Designing a minibinder against RecX

The site on the actinomycete regulatory protein RecX posed a familiar chemical problem. Its helices and loops displayed leucine, valine and aromatic side chains among arginines, lysines and acids. A binder had to cover oily surface without stranding charged groups away from water.

The target sequence: MLATSPRTRAQLADALRRKNVPDDVAENVLVRFDDVGLIDDEAFAQAWVQSRHRGRGLAKRALAAELRHRGVAEETVNEAVESLDPAQEEQTARALVARKLPSTAGLDPTKRMRRLVGMLARKGYSPALAYRITKEALTNEGAPPETFPDPPPPD

The starting design, a helical minibinder of 63 residues: PSPEERAYRGLLNLIEALKRARNKEEIVAVLLASAEYVRENLRYISRATDGEFFMQIVEVLEQ

Predicted complex (target, then binder):
Amino acid sequence: MLATSPRTRAQLADALRRKNVPDDVAENVLVRFDDVGLIDDEAFAQAWVQSRHRGRGLAKRALAAELRHRGVAEETVNEAVESLDPAQEEQTARALVARKLPSTAGLDPTKRMRRLVGMLARKGYSPALAYRITKEALTNEGAPPETFPDPPPPD
Amino acid sequence: PSPEERAYRGLLNLIEALKRARNKEEIVAVLLASAEYVRENLRYISRATDGEFFMQIVEVLEQ
């Protein structure tokens, strides 16, 4: 199999070198990991997306950035992040806002909107989704609709 | 326990062994045992992990 990721293979190679493993022994380890499928960019990317979404609430844009940073090819990154169920992504965004909402109670609605949308943006949620979910949550608390800033352009 | 649960537990034990390794020879031995374990349990591992095992290996080695 030729599913090589220079990033993930290189990361293991670098770690072994830092632990003073001789190059020929390290190559044997790397070949074994390749042979058994421990180094598989497509499987890695799929697992990364699900793990980081469940564990940290990251959305597509943040997940894609992390995968690119780790050296995963763009086509594989795009396939992996597109596998994230949009309904699951939206549900996570609602849970994140609900958890953060009480900590913003002392702010006026415009500042609350900005704080909560900013939190979702840093986790990689699209501006349109972040705005909609936050507006929904603040409206459910009784904030008048006219107090919110204009929505961002559609994605 | 299910075969998936046994496979996952075995991988966690290998991560713990890697954390305890004191020198390069022990590190290499644990890594090679990990590869052999994956080869023998591949079908269960693909369902039991979300990439966390490989990432845990890299993270432990980088510390």

All structures and outcomes here were computed, and none was measured in an experiment. Each step made replacements in the working design, meaning the best binder so far, which changed only when a variant outranked it.

Step 1. Val28Trp enlarged a residue on the binder's second helix that rested against target Val21 and Val25. By the model, the variant was far less likely to bind. No reliable complex emerged, suggesting that the indole was too large for this spot.

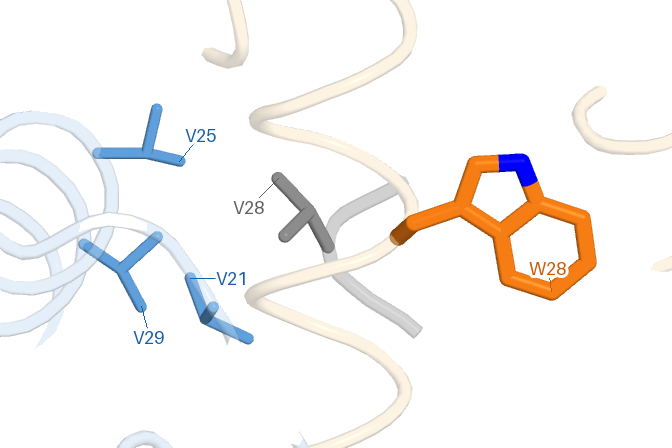
Val28Trp near target Val21, Val25 and Val29, with the old side chain gray, the new one orange and target residues blue. The close-ups each come from a single predicted structure, whose polar contacts are dashed; some don't hold up in repeat predictions, and the text doesn't count them.

Step 2. Met55Glu put an acid on the third helix, where methionine had no stable target contact. The replacement was expected to reduce affinity sharply. The binder could not be placed with confidence, and the starting contacts did not explain why.

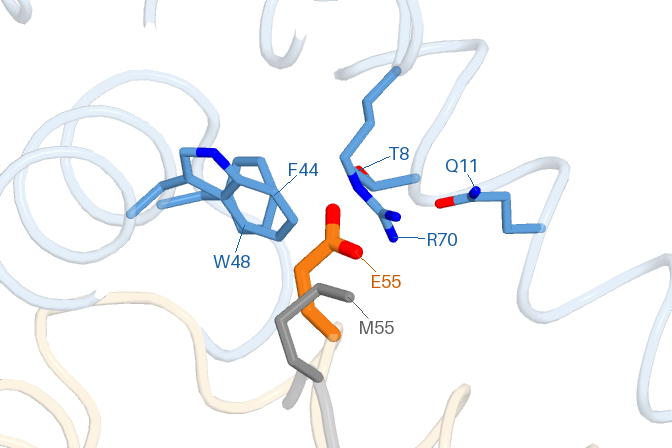
Met55Glu, overlaid on the earlier pose, with target Thr8, Gln11, Phe44, Trp48 and Arg70.

Step 3. Phe54Ser came with Leu61Asp. The phenylalanine had nestled among target Thr8, Leu12, Phe33, Leu38 and Ile39, and the leucine against target Ala15. Binding became far less likely, by the model. No convincing pose remained, probably because nonpolar packing was removed, though either replacement could have been responsible.

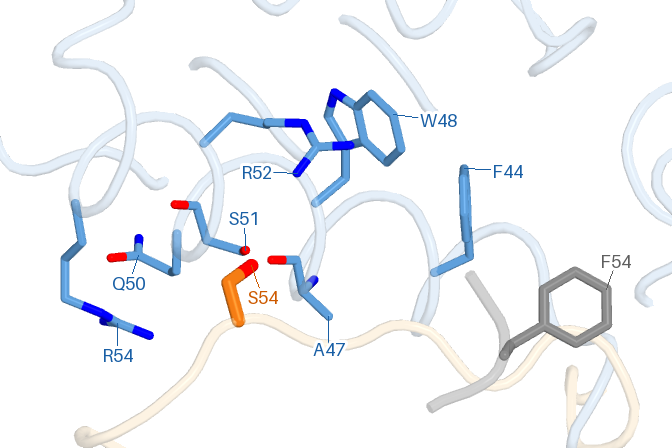
Phe54Ser, overlaid on the earlier pose, with target Phe44, Ala47, Trp48 and Ser51.

Step 4. Val38Tyr and Glu62Gln changed a valine touching target Val36 and Leu38 and a glutamate salt-bridged to target Arg18. The pair was expected to enhance affinity and entered the working design. In a shifted pose, Tyr38 kept the valine's partners, while Gln62 only grazed target Ala15 and Arg18. Binder Lys24 gained target Pro22, and binder Leu61 gained target Lys19. This repacking may have outweighed the lost bridge.

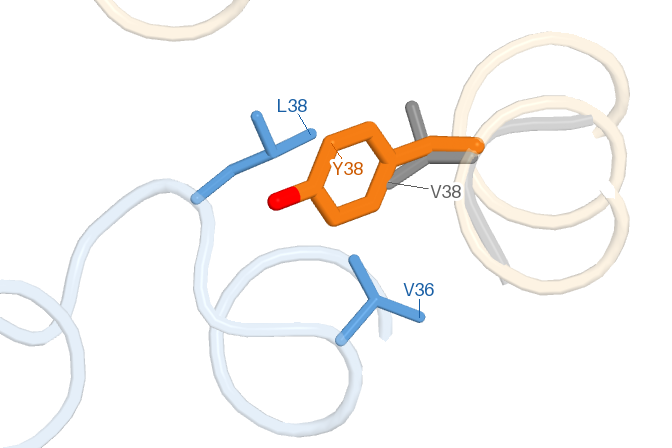
Val38Tyr beside target Val36 and Leu38, with the old binder overlaid on the new pose.

Step 5. Gly51Tyr and Val58Trp added rings where glycine had brushed target Arg7 and valine had brushed target Gln11, Leu12 and Ala15. A large reduction in affinity was expected. Trp58 lay against target Arg7 and Gln11, while Tyr51 found no lasting partner. The added bulk perhaps disturbed the seating of the third helix.

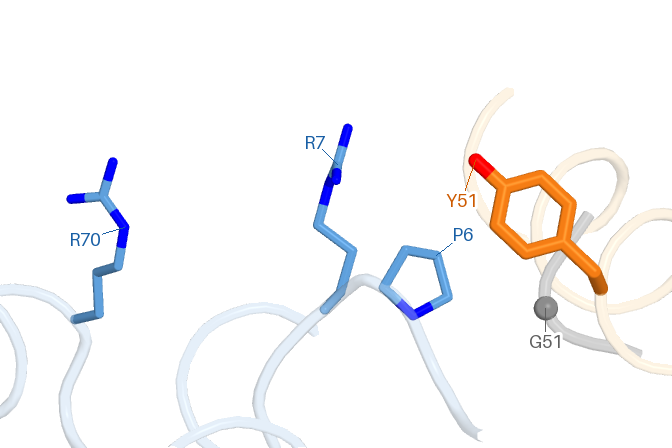
Gly51Tyr with target Pro6, Arg7 and Arg70.

Step 6. Asp50Trp and Gln62Trp replaced residues in light contact with the target, the first at Leu38 and the second at Ala15 and Arg18. Predicted affinity stayed about the same, and neither was kept. Trp50 leaned on target Leu38, while Trp62 covered target Asp14, Ala15 and Arg18, with a backbone hydrogen bond to the last. Extra contact evidently did not guarantee a better design.

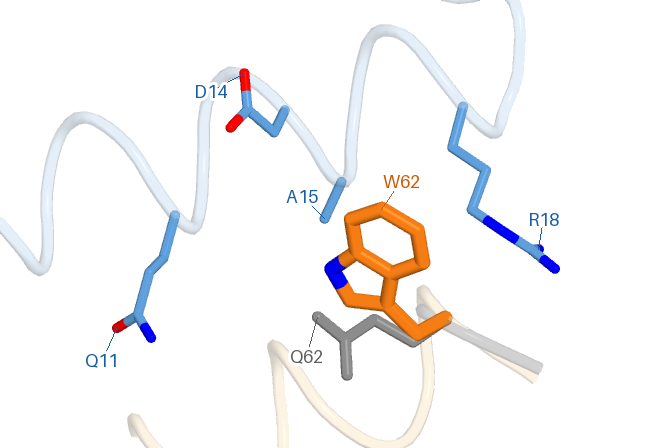
Gln62Trp with target Gln11, Asp14, Ala15 and Arg18, the old binder overlaid on the new pose.

Step 7. Leu32Arg altered a residue lying against target Val29 and Arg32, and Ser46Arg a loop residue with no regular partner. The model judged this variant much less likely to bind and gave no dependable pose. A positive charge beside the target's Arg32 was a plausible cause, but was not tested alone.

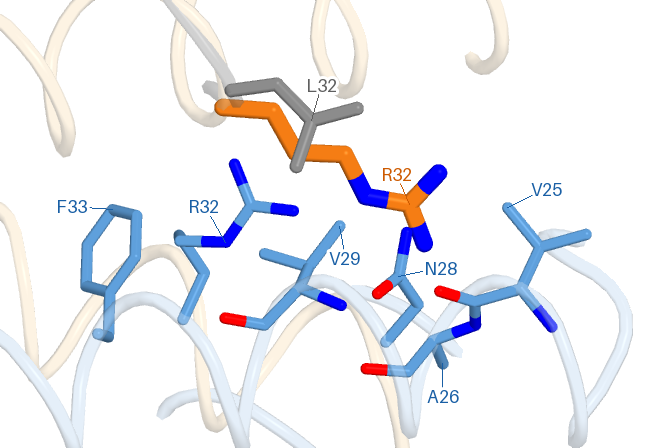
Leu32Arg, overlaid on the earlier pose, with target Val25, Asn28, Val29, Arg32 and Phe33.

Step 8. Val58Asn and Leu61Gln introduced amides. The valine had skimmed target Gln11, Leu12 and Ala15, and the leucine had pressed against target Ala15 and Lys19. Together they were expected to reduce affinity greatly. The complex became uncertain, perhaps because amides are costly to remove from water onto a largely nonpolar surface.

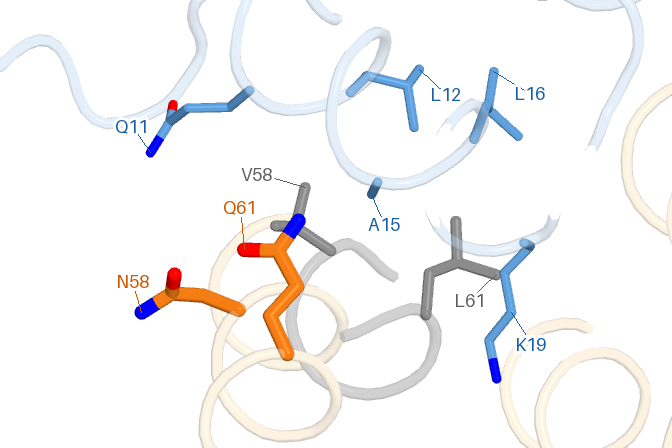
Leu61Gln and Val58Asn, overlaid on the earlier pose, with target Gln11, Leu12, Ala15, Leu16 and Lys19.

Step 9. Tyr38Phe removed a hydroxyl beside target Val36 and Leu38, while Leu61Lys changed the partner of target Ala15 and Lys19. By the model, binding was far less likely. No trustworthy arrangement appeared. The lysine seemed the likelier cause, since it brought a charge to a packing site beside another lysine.

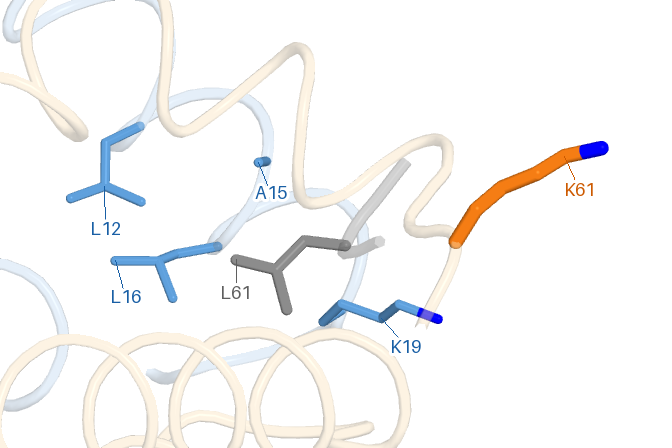
Leu61Lys, overlaid on the earlier pose, with target Leu12, Ala15, Leu16 and Lys19.

Step 10. Leu31Phe enlarged a residue seated on target Val29 and Phe33, and Ala48Met lengthened one without a stable contact. Expected affinity fell steeply. The model could not settle on a pose, possibly because the rigid ring crowded a space suited to leucine, although the methionine may have contributed.

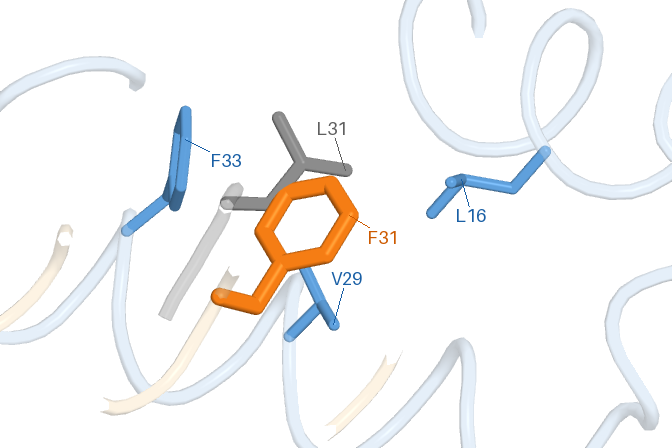
Leu31Phe, overlaid on the earlier pose, with target Leu16, Val29 and Phe33.

Step 11. Tyr38Val restored valine where tyrosine had met target Val36 and Leu38, and Ala48Lys added a charge where alanine had no lasting partner. This variant was more likely to bind, by the model, and became the working design. Val38 touched only target Val36, and Lys48 made no consistent target contact, so their own contacts did not explain the gain.

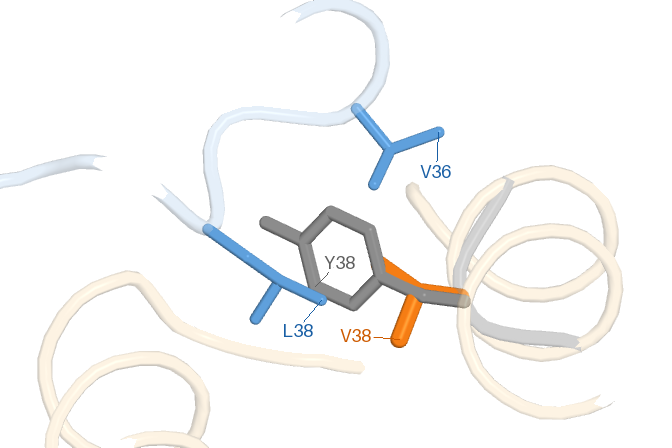
Tyr38Val beside target Val36 and Leu38, with the old binder overlaid on the new pose.

Step 12. Gln62Glu restored the acid where glutamine now grazed target Arg18 and Arg70. It was expected to enhance affinity and was carried forward. Glu62 formed a salt bridge with target Arg70. Since the two side chains are nearly the same shape, charge pairing probably supplied the benefit in this pose.

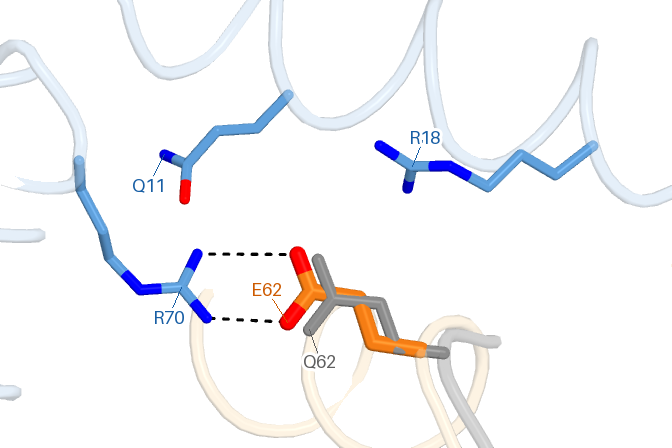
Gln62Glu with target Gln11, Arg18 and Arg70.

Step 13. Gly51Ala added a methyl where glycine now skimmed target Ala43, Phe44 and Ala47, and Glu59Asp shortened an acid bridged to target Arg52. The model found binding less likely. Ala51 had no stable partner, and Asp59 paired with target Arg7 instead. Binder Phe54 and Met55 lost their contact with target Phe44, suggesting a poorer fit along the third helix.

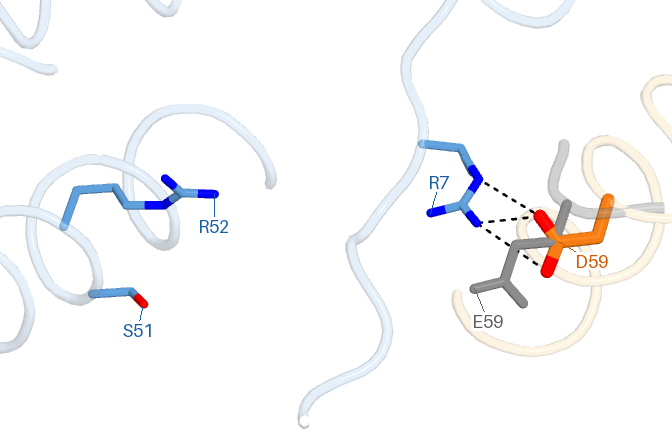
Glu59Asp with target Arg7, Ser51 and Arg52.

Step 14. Glu52Met and Glu59Asn removed two acids, the first just reaching target Ala47 and the second paired with target Arg52. Affinity was expected to drop greatly. Neither new residue held a contact, and binder Arg47 lost its bridge to target Glu42 and sat near target Arg7. Poorer charge matching was a likely reason.

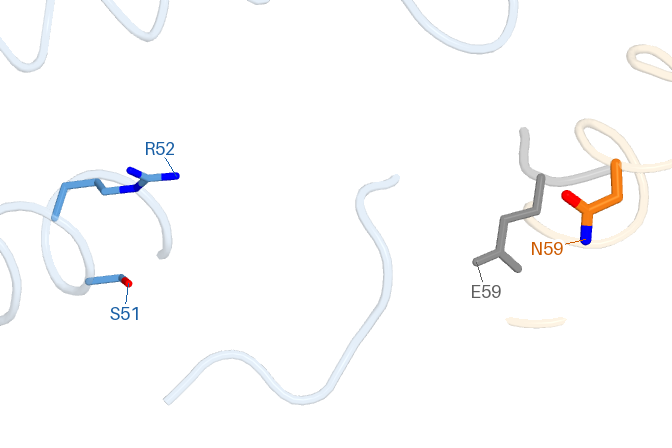
Glu59Asn with target Ser51 and Arg52.

Step 15. Leu61Tyr, on its own, replaced the leucine resting on target Ala15. The result was far less likely to bind, by the model, and had no well-defined pose. This spot apparently suited a branched aliphatic side chain better than a long ring with a polar tip.

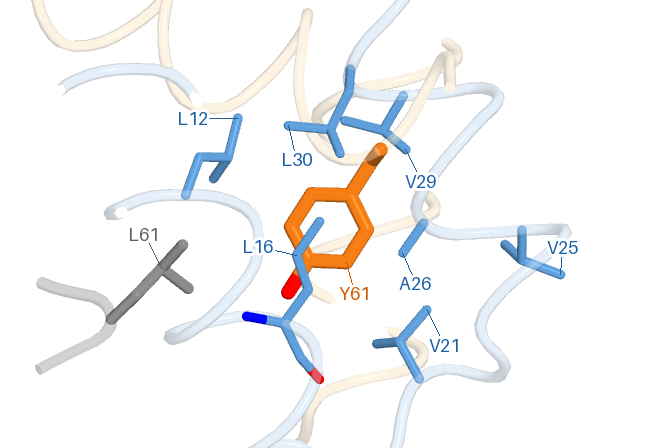
Leu61Tyr, overlaid on the earlier pose, with target Leu12, Leu16, Val21, Val25 and Val29.

Step 16. Arg47Phe replaced an arginine bridged to target Asp40 and Glu42, while Leu61Phe again changed the partner of target Ala15. The pair was expected to reduce affinity severely. No credible complex remained, which could have reflected lost charge pairing, an ill-fitting ring, or both.

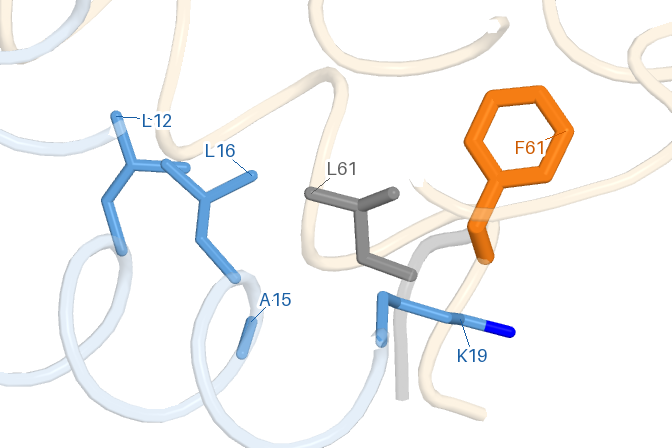
Leu61Phe, overlaid on the earlier pose, with target Leu12, Ala15, Leu16 and Lys19.

Step 17. Glu52Asp shortened the acid brushing target Ala47, and Phe54Arg replaced the ring surrounded by target Thr8, Leu12, Phe33, Leu38, Ile39 and Phe44. Modelled binding became much less likely. The binder had no secure placement, most plausibly because this hydrophobic pocket could not accommodate a charge.

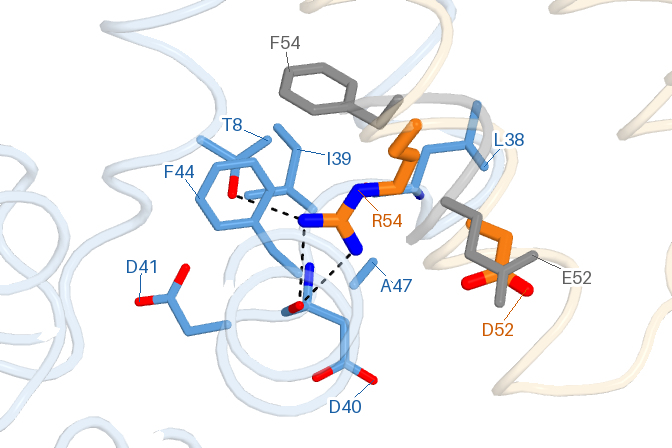
Phe54Arg and Glu52Asp with target Thr8, Leu38, Ile39, Phe44 and Ala47.

Step 18. Arg47Lys changed the partner of target Asp40 and Glu42, and Glu59Arg reversed the charge facing target Arg52. A large loss of affinity was expected. Neither new side chain engaged the target steadily. Arg59 was perhaps repelled, and lysine may have spanned the two acids less well than arginine's broad guanidinium group.

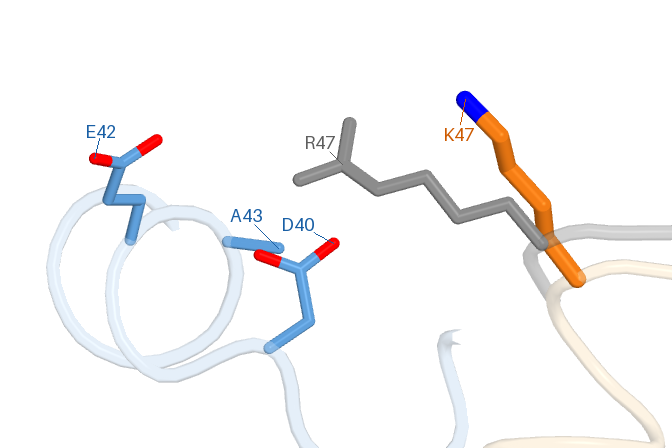
Arg47Lys with target Asp40, Glu42 and Ala43.

Step 19. Lys24Gly removed a side chain lying on target Asn20 and Val21, and Met55Gly removed one now covering target Phe44, Ala47, Trp48 and Ser51. By the model, the variant was less likely to bind. The pose shifted, leaving Gly24 grazing target Lys19 and Val21, and Gly55 grazing target Thr4, Ser5 and Arg7. Lost packing and glycine's tendency to loosen helices were both plausible causes.

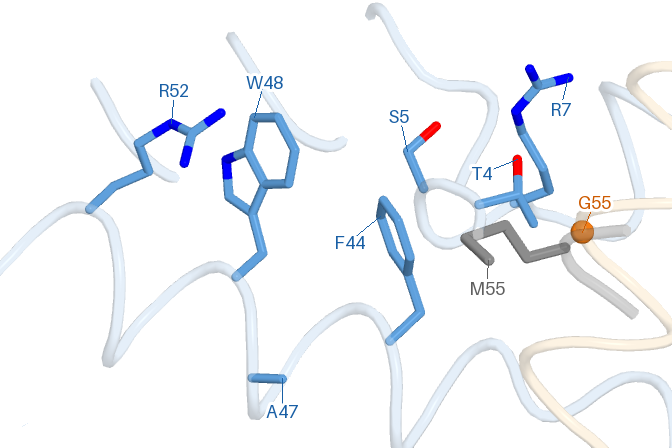
Met55Gly with target Thr4, Ser5, Arg7, Phe44, Ala47 and Trp48.

The best design overall was the one from step 12: PSPEERAYRGLLNLIEALKRARNKEEIVAVLLASAEYVRENLRYISRKTDGEFFMQIVEVLEQ

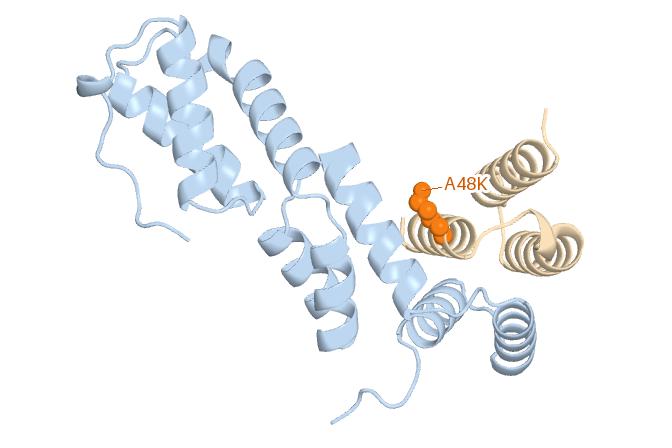
The final complex, with the target pale blue, the binder pale orange and the side chain that differs from the start as orange spheres.

This design had a confidently predicted interface and was far more likely to bind than the start, by the model. Yet binder positions 38 and 62 had returned to their starting residues, leaving Ala48Lys as the only difference. Because that lysine had no stable target partner, it presumably acted indirectly, perhaps by favoring a seating of the third helix that brought binder Arg47, Met55 and Glu59 into the interface.

For this target, then, the predictions favored a closely fitted nonpolar center. Binder Phe54 filled the pocket around target Leu12, Phe33 and Ile39, binder Met55 covered target Phe44 and Trp48, and binder Leu61 met target Ala15. On the second helix, aliphatic Val28, Leu31 and Leu32 matched the stripe of target Val21, Val25 and Val29. Around that center, the model preferred long, complementary charges: binder Arg47 for target Asp40 and Glu42, binder Glu59 for target Arg52, and binder Glu62 for target Arg70.

Single replacements argued most directly against tryptophan at binder position 28, glutamate at 55 and tyrosine at 61. With less certainty, paired replacements argued against polar or charged residues at binder positions 32, 54 and 61, large rings at 31, 51 and 58, and shortening, neutralizing or reversing the charged side chains at 47 and 59.